Q: A leucine flanked by two prolines marks the site on our target, SH3 domain-binding glutamic acid-rich-like protein from Acanthomorphata.

The target sequence is: MVIKVYIASSSGSVAVKKHQQEVVGFLEANRISFQEVDITMLEEQRLWMYRNIPQDRQPEKGNPLPPQIFNEDHYCGDYEDFFQSKENNTVFAFLGLSSQTSVKDSES

The starting minibinder is: EFRRMRRRVLRFLFRHEERFFEFLRRYRRERRRIRRIRSRRRRRRLEEELEAEYWQEFAELVLELGGSEEDFWFFFFNFSLDELYEILRRRRQ

Folding the sequences together gives this model.
């Protein structure tokens, strides 16, 4: 299982930069294996992100903004969803991870 | 290529200057109201929500005015809403 976090490495949005760091920082602190997917340079990655968010979870207006969190091809949620899962102490369920007994090694 | 794309999106911004300036002025007004809130935590949260809302509306405005998704993402990656406001404000002086 691979957690993917879609991020913008460059943005004029302070909120987006902060939200991305909060998500990534949490995953690192909890030793959850993940991959950052940078949408800044690659249209292909932006299109994939856009197409793989379920239609009923897309924003009513505009574009879905980073960070966007996936487990493989399954959409977990955006920053607000992640934040709520932290508040409810359900982050592992939010990420689609069962117990913490899973081995989490990065592929090198 | 970055400089060519920057010139293109700024040309687009200037072509529709009245619409973009009215939009960005509204953003600035709303942000000023939020900055008067005494609670630092609540103020910060509302500023983040406002910024996200206005970026989503900006994307809609870009498409409405004939811009592309790529134009929106270039703005989003390379400018803040405040910078865009200032670019247009200075041009009007």
């Amino acid at each position: 299982m691979v957690i993917k976090v879609y991020i913008a490495s460059s943005s004029g949005s302070v909120a987006v930069k902060k939200h991305q760091q909060e998500v990534v920082g949490f995953l690192e602190a909890n030793r959850i294996s993940f991959q950052e997917v940078d949408i800044t340079m690659l249209e292909e990655q932006r299109l994939w992100m856009y197409r793989n968010i379920p239609q009923d979870r897309q924003p009513e207006k505009g574009n879905p903004l980073p960070p966007q969190i996936f487990n493989e091809d399954h959409y977990c949620g955006d920053y607000e969803d992640f934040f709520q899962s932290k508040e409810n102490n359900t982050v592992f369920a939010f990420l689609g991870l069962s117990s913490q007994t899973s081995v989490k090694d990065s592929e090198s | 290529e970055f400089r060519r794309m920057r010139r293109r999106v700024l040309r687009f911004l200037f072509r529709h200057e009245e619409r973009f300036f009215e939009f960005l002025r509204r953003y600035r007004r709303e942000r000023r109201r939020i900055r008067r809130i005494r609670s630092r935590r609540r103020r910060r949260r509302l500023e983040e929500e406002l910024e996200a809302e206005y970026w989503q509306e900006f994307a809609e405005l870009v498409l409405e005015l004939g811009g592309s998704e790529e134009d929106f993402w270039f703005f989003f990656f390379n400018f803040s809403l405040d910078e865009l406001y200032e670019i247009l404000r200075r041009r009007r002086q």

How do they meet?

A: Binder helices 2 and 3 lie against that leucine, L65, its loop, and the target stretch from A8 to H19. All structures and outcomes here come from computation, with no affinity measured. Each trial makes a swap in the template, meaning the best binder so far.

Q: Briefly, what does A59S do for binding?

A: It improves predicted binding and enters the template. On helix 2, alanine rests against target G62 and N63. Serine still touches G62 and hydrogen-bonds to N63, including its backbone, which binder Q56 now bonds to as well. A small hydroxyl seems to suit this polar loop.

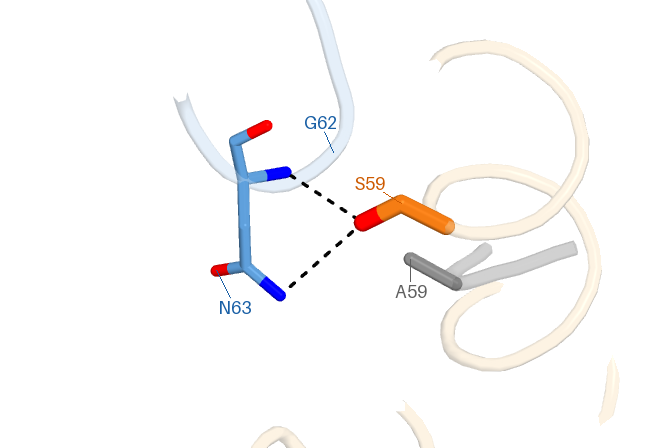
A59S beside target G62 and N63, with the old side chain gray, the new one orange and target residues blue. Dashes in these pictures mark polar contacts in a single prediction; the discussion ignores those that don't recur across predictions.

Q: How does predicted affinity change with F76M?

A: It falls. On helix 3, phenylalanine nestles among target S11, S13, V16, L65 and P66, while its backbone hydrogen-bonds to S11 and G12. The methionine variant cannot be placed reliably, so a need for the rigid ring is only an inference.

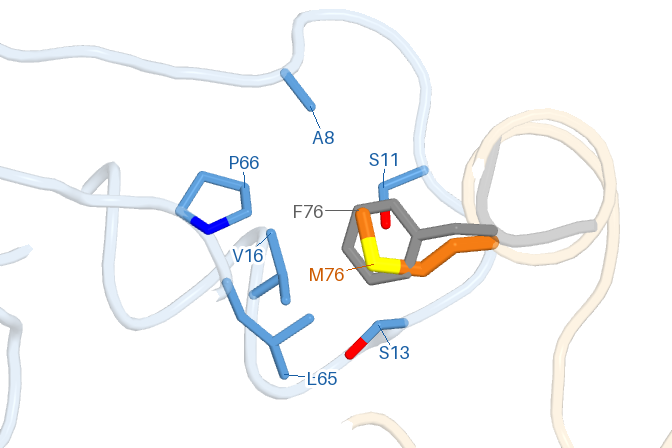
F76M among target S11, V16, L65 and P66.

Q: Is Q56R likely to strengthen binding?

A: Yes, the predictions say so, and it carries forward. This helix 2 position keeps touching target P59 but trades hydrogen bonds to the K61 and N63 backbone for contact with L65. Binder E69 gains hydrogen bonds to target Y50 and N63, while binder S59 loses some loop contact. Arginine's reach may be what helps.

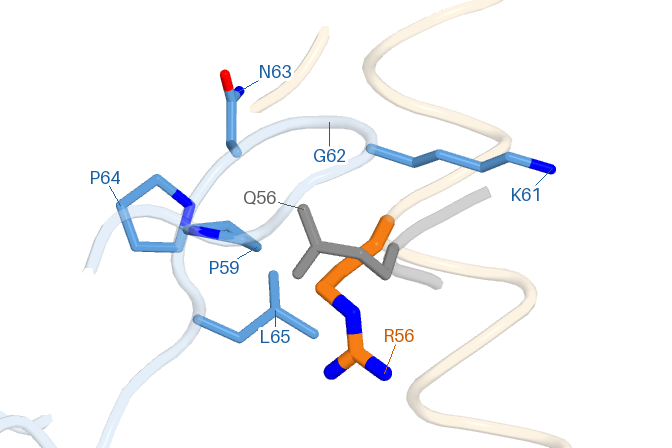
Q56R near target P59, K61, N63 and L65.

Q: Would the F76Y variant be preferred over the template?

A: No, the template is predicted to bind far better. No dependable arrangement emerges with tyrosine. Its extra hydroxyl may be hard to accommodate where phenylalanine meets target V16, L65 and P66.

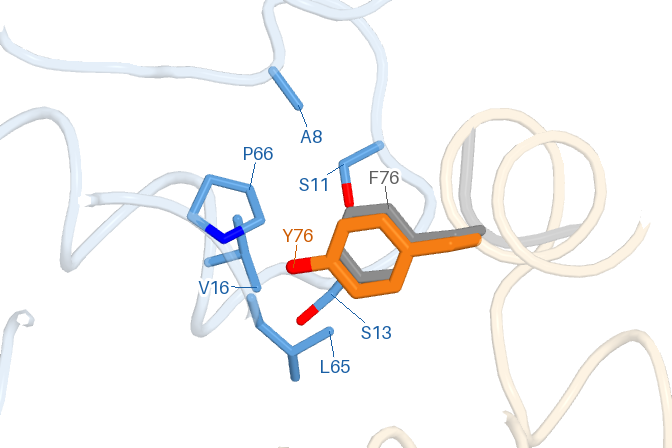
F76Y among target S11, V16, L65 and P66.

Q: In short, what does E49R do for binding?

A: It improves it in the predictions, and the template takes it. Glutamate at this helix 2 position has no lasting partner, whereas arginine lies against target E80 and forms a salt bridge. Binder R45 also gains a bridge to E80, suggesting that positive charge suits this edge.

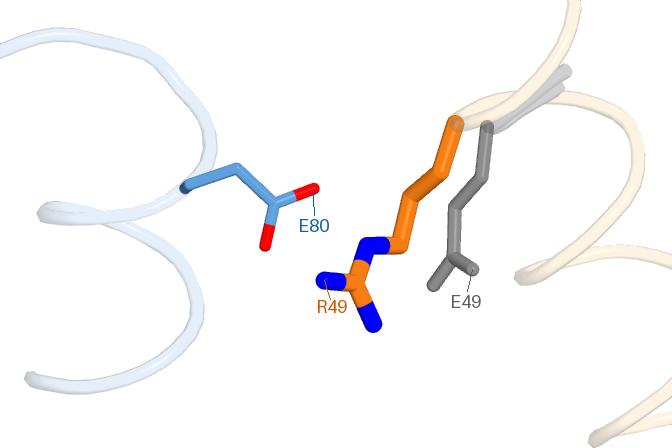
E49R beside target E80.

Q: What happens to predicted affinity with E69D?

A: It holds about steady, so the template keeps E69. The shorter acid on helix 3 preserves the hydrogen bonds to target Y50 and N63. It also leans on Y50, while binder F77 loses touch with target R46, possibly an even trade.

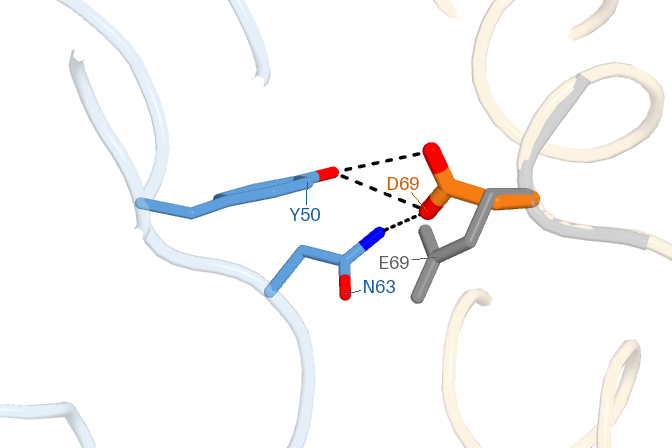
E69D beside target Y50 and N63.

Q: Is F76Q likely to tighten binding?

A: No, it is predicted to weaken it greatly. The modelled complex is too uncertain to show new contacts. With methionine, tyrosine and glutamine all falling short, the patch around target V16, L65 and P66 appears to favor a wholly nonpolar ring.

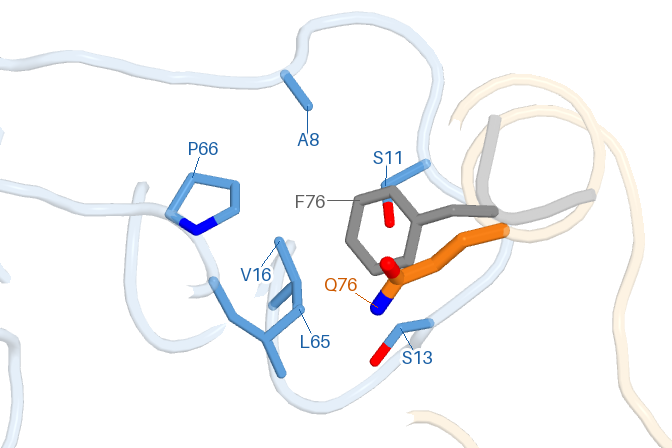
F76Q among target S11, V16, L65 and P66.

Q: Would E57K engage the target better than the template does?

A: No, the template has the better predicted binding. Neither residue at this helix 2 position keeps hold of the target, so the contacts leave the loss unexplained.

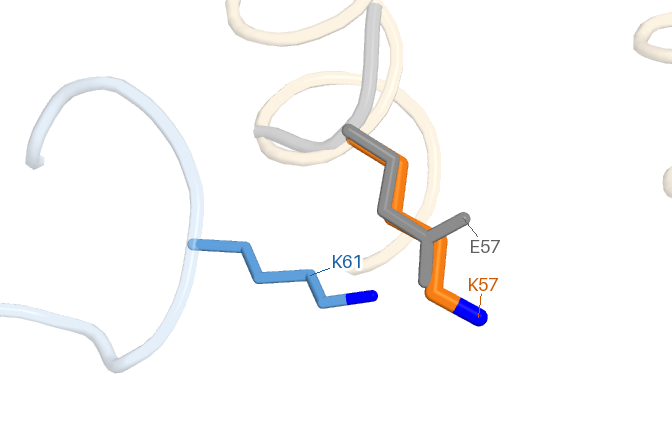
E57K with target K61.

Q: And the effect of R45N on binding?

A: It badly impairs predicted binding. On helix 2, arginine forms a salt bridge with target E80 and rests on F83. Asparagine does neither, presumably lacking both charge and length. Binder E48 also loses its hydrogen bond to target H19.

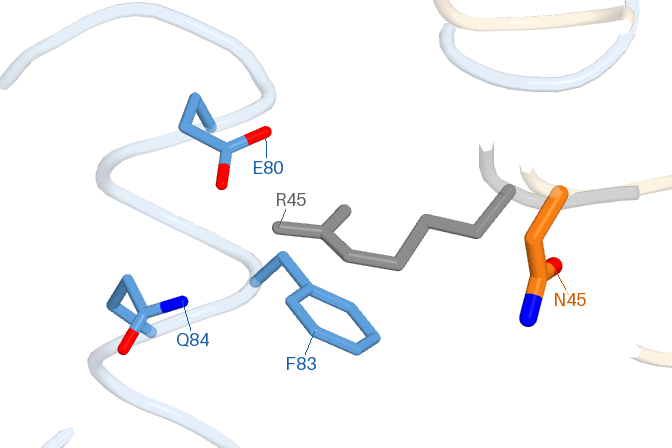
R45N near target E80, F83 and Q84.

Q: How does predicted affinity respond to E30R?

A: It stays about level, and the template is unchanged. This position is on helix 1, away from the interface, and neither side chain engages the target.

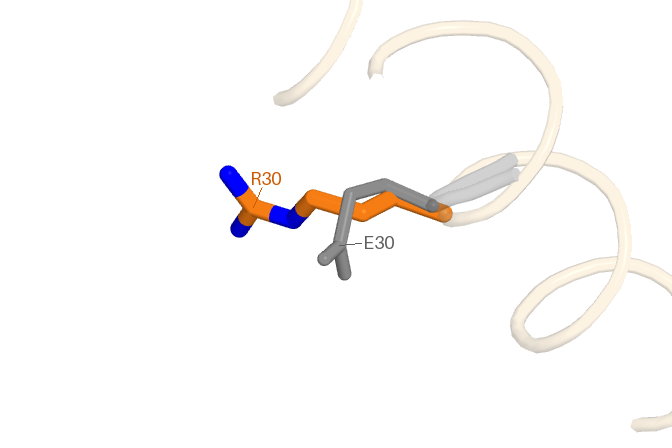
E30R, with no target residue close enough to draw.

Q: Should we expect stronger binding from E51Q?

A: No, expect it to be much weaker. On helix 2, glutamate hydrogen-bonds to target S13 and the backbone of V14 and A15. Glutamine merely touches A15, and binder R49, F72 and F76 lose contacts too. Backbone NH groups at the start of a helix generally welcome a negative charge, which may be why the neutral amide cannot substitute.

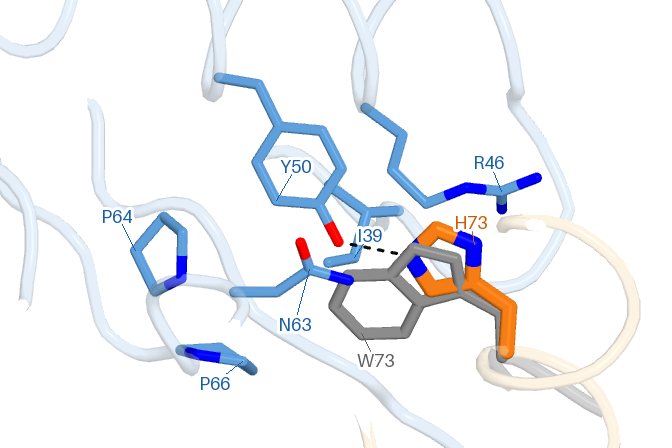
E51Q beside target S13, V14 and A15.

Q: Would W73H be favored over the template?

A: No, the template is modelled to bind better. On helix 3, tryptophan spans target I39, R46, Y50 and P66 and hydrogen-bonds to Y50. Histidine bonds to R46 and Y50 but gives up I39 and P66. Polar contacts apparently cannot replace that nonpolar coverage.

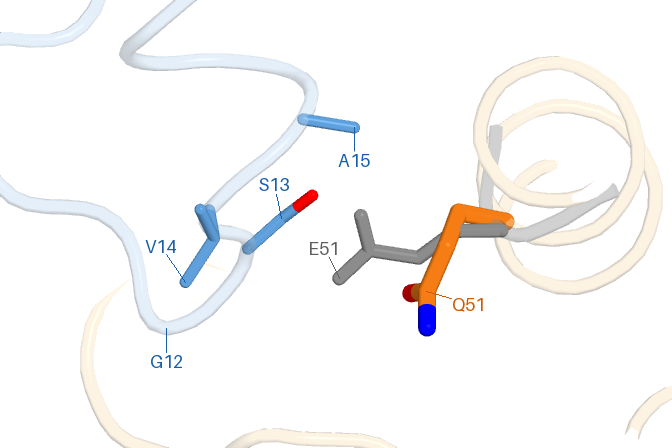
W73H among target I39, R46, Y50 and P66.

Q: What does W73L mean for binding?

A: It sharply impairs predicted binding. Of tryptophan's partners, leucine retains only target R46, and binder F72 comes away from target N63 and L65. Taken with histidine, this suggests that the position needs a broad ring, beyond simple hydrophobicity.

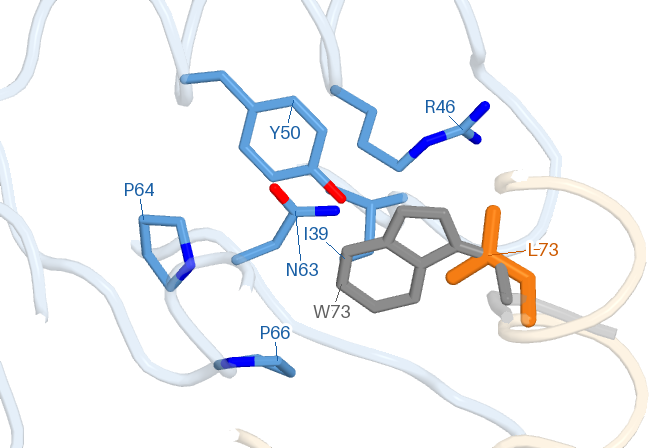
W73L among target I39, R46, Y50 and P66.

Q: Describe the change in predicted affinity with R56F.

A: It falls steeply. Both residues touch target P59 and N63, but phenylalanine meets G62 in place of L65. Binder E48 and E69 lose their hydrogen bonds to target H19 and N63, respectively. A rigid ring may seat the binder less well than flexible arginine.

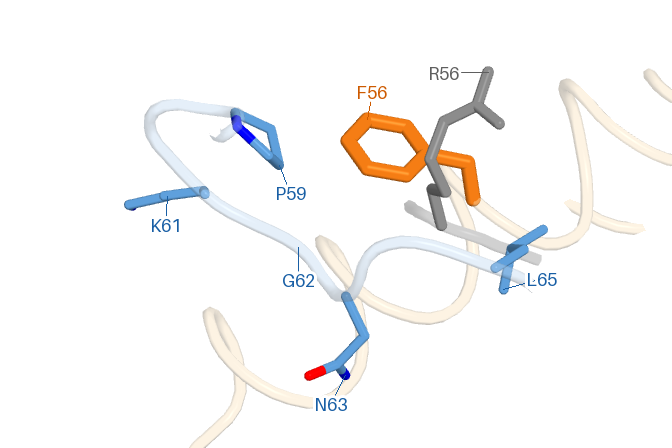
R56F near target P59, G62, N63 and L65.

Q: Is E60Q likely to strengthen binding?

A: No, it is predicted to be roughly neutral and is not kept. Either side chain on helix 2 lies against target K61. Glutamine adds a hydrogen bond to the backbone of target G62, without evident benefit.

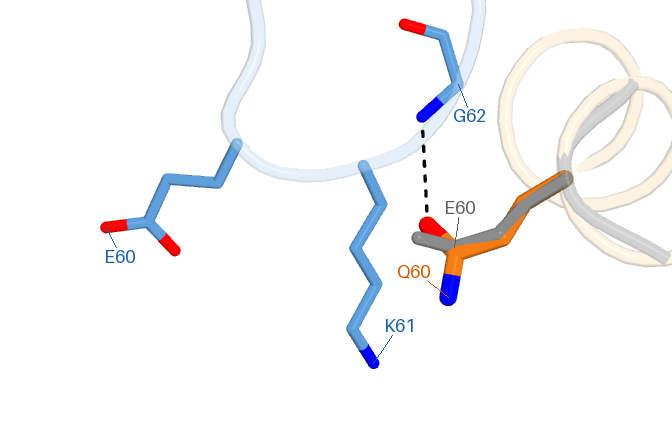
Binder swap E60Q beside the target's own E60, K61 and G62.

Q: Would the F77T variant be preferred for engaging the target?

A: No, neither it nor the template is predicted to bind clearly better, so F77 stays. On helix 3, threonine retains target S10 and T40, including a hydrogen bond from its backbone to S10, but leaves A8, I39 and R46. Among other shifts, binder E69 gains a salt bridge to target R46, which may compensate.

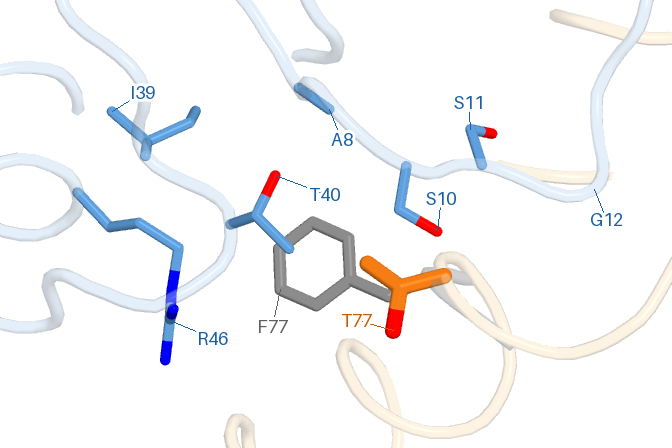
F77T among target A8, S10, I39, T40 and R46.

Q: Briefly, how does A52V affect binding?

A: It improves predicted binding and joins the template. On helix 2, alanine only grazes target L65, while valine brushes A15, V16 and H19 as well. Binder W73 also gains contact with target L65. Valine may fill a small gap, though its own contacts are light.

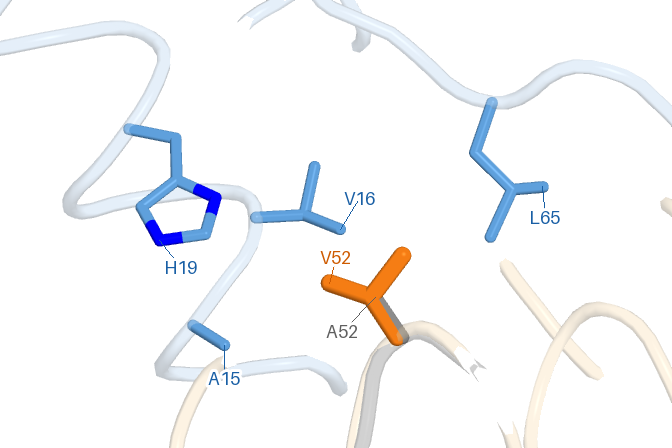
A52V among target A15, V16, H19 and L65.

Q: Which design comes out best overall?

A: A59S+Q56R+E49R+A52V, which is predicted to bind far better than the start and has a confidently modelled interface.

Its sequence is: EFRRMRRRVLRFLFRHEERFFEFLRRYRRERRRIRRIRSRRRRRRLEERLEVEYWREFSELVLELGGSEEDFWFFFFNFSLDELYEILRRRRQ

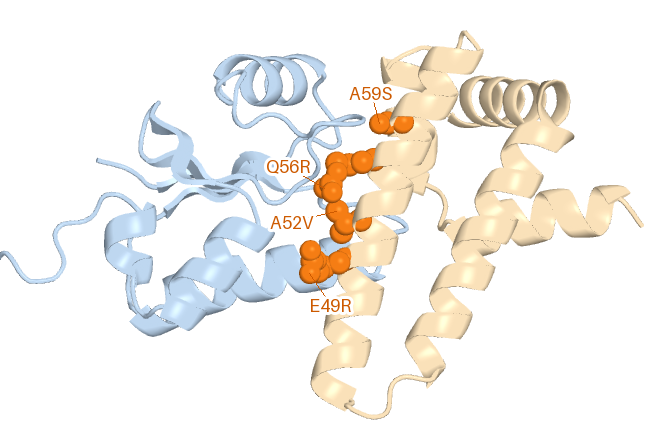
The whole final complex, with the target pale blue, the binder pale orange and side chains that differ from the start as orange spheres.

Q: What does this target want from a binder?

A: On helix 3, the predictions favor particular aromatics: F76 against target V16, L65 and P66, and W73 across target I39, R46 and P66. On helix 2, they favor well-placed charges, with E51 at the start of the target's V14 helix and R45 and R49 facing target E80. They also favor a modest nonpolar side chain at binder position 52, a long, flexible arginine at 56 along the target's L65 loop, and a small hydroxyl at 59 beside target N63.

They disfavor smaller or more polar replacements for binder F76 and W73, loss of charge at 45 or 51, phenylalanine at 56 and, for unclear reasons, lysine at 57. Binder positions 30, 60, 69 and 77 look more forgiving, though each has been tried with only a single alternative.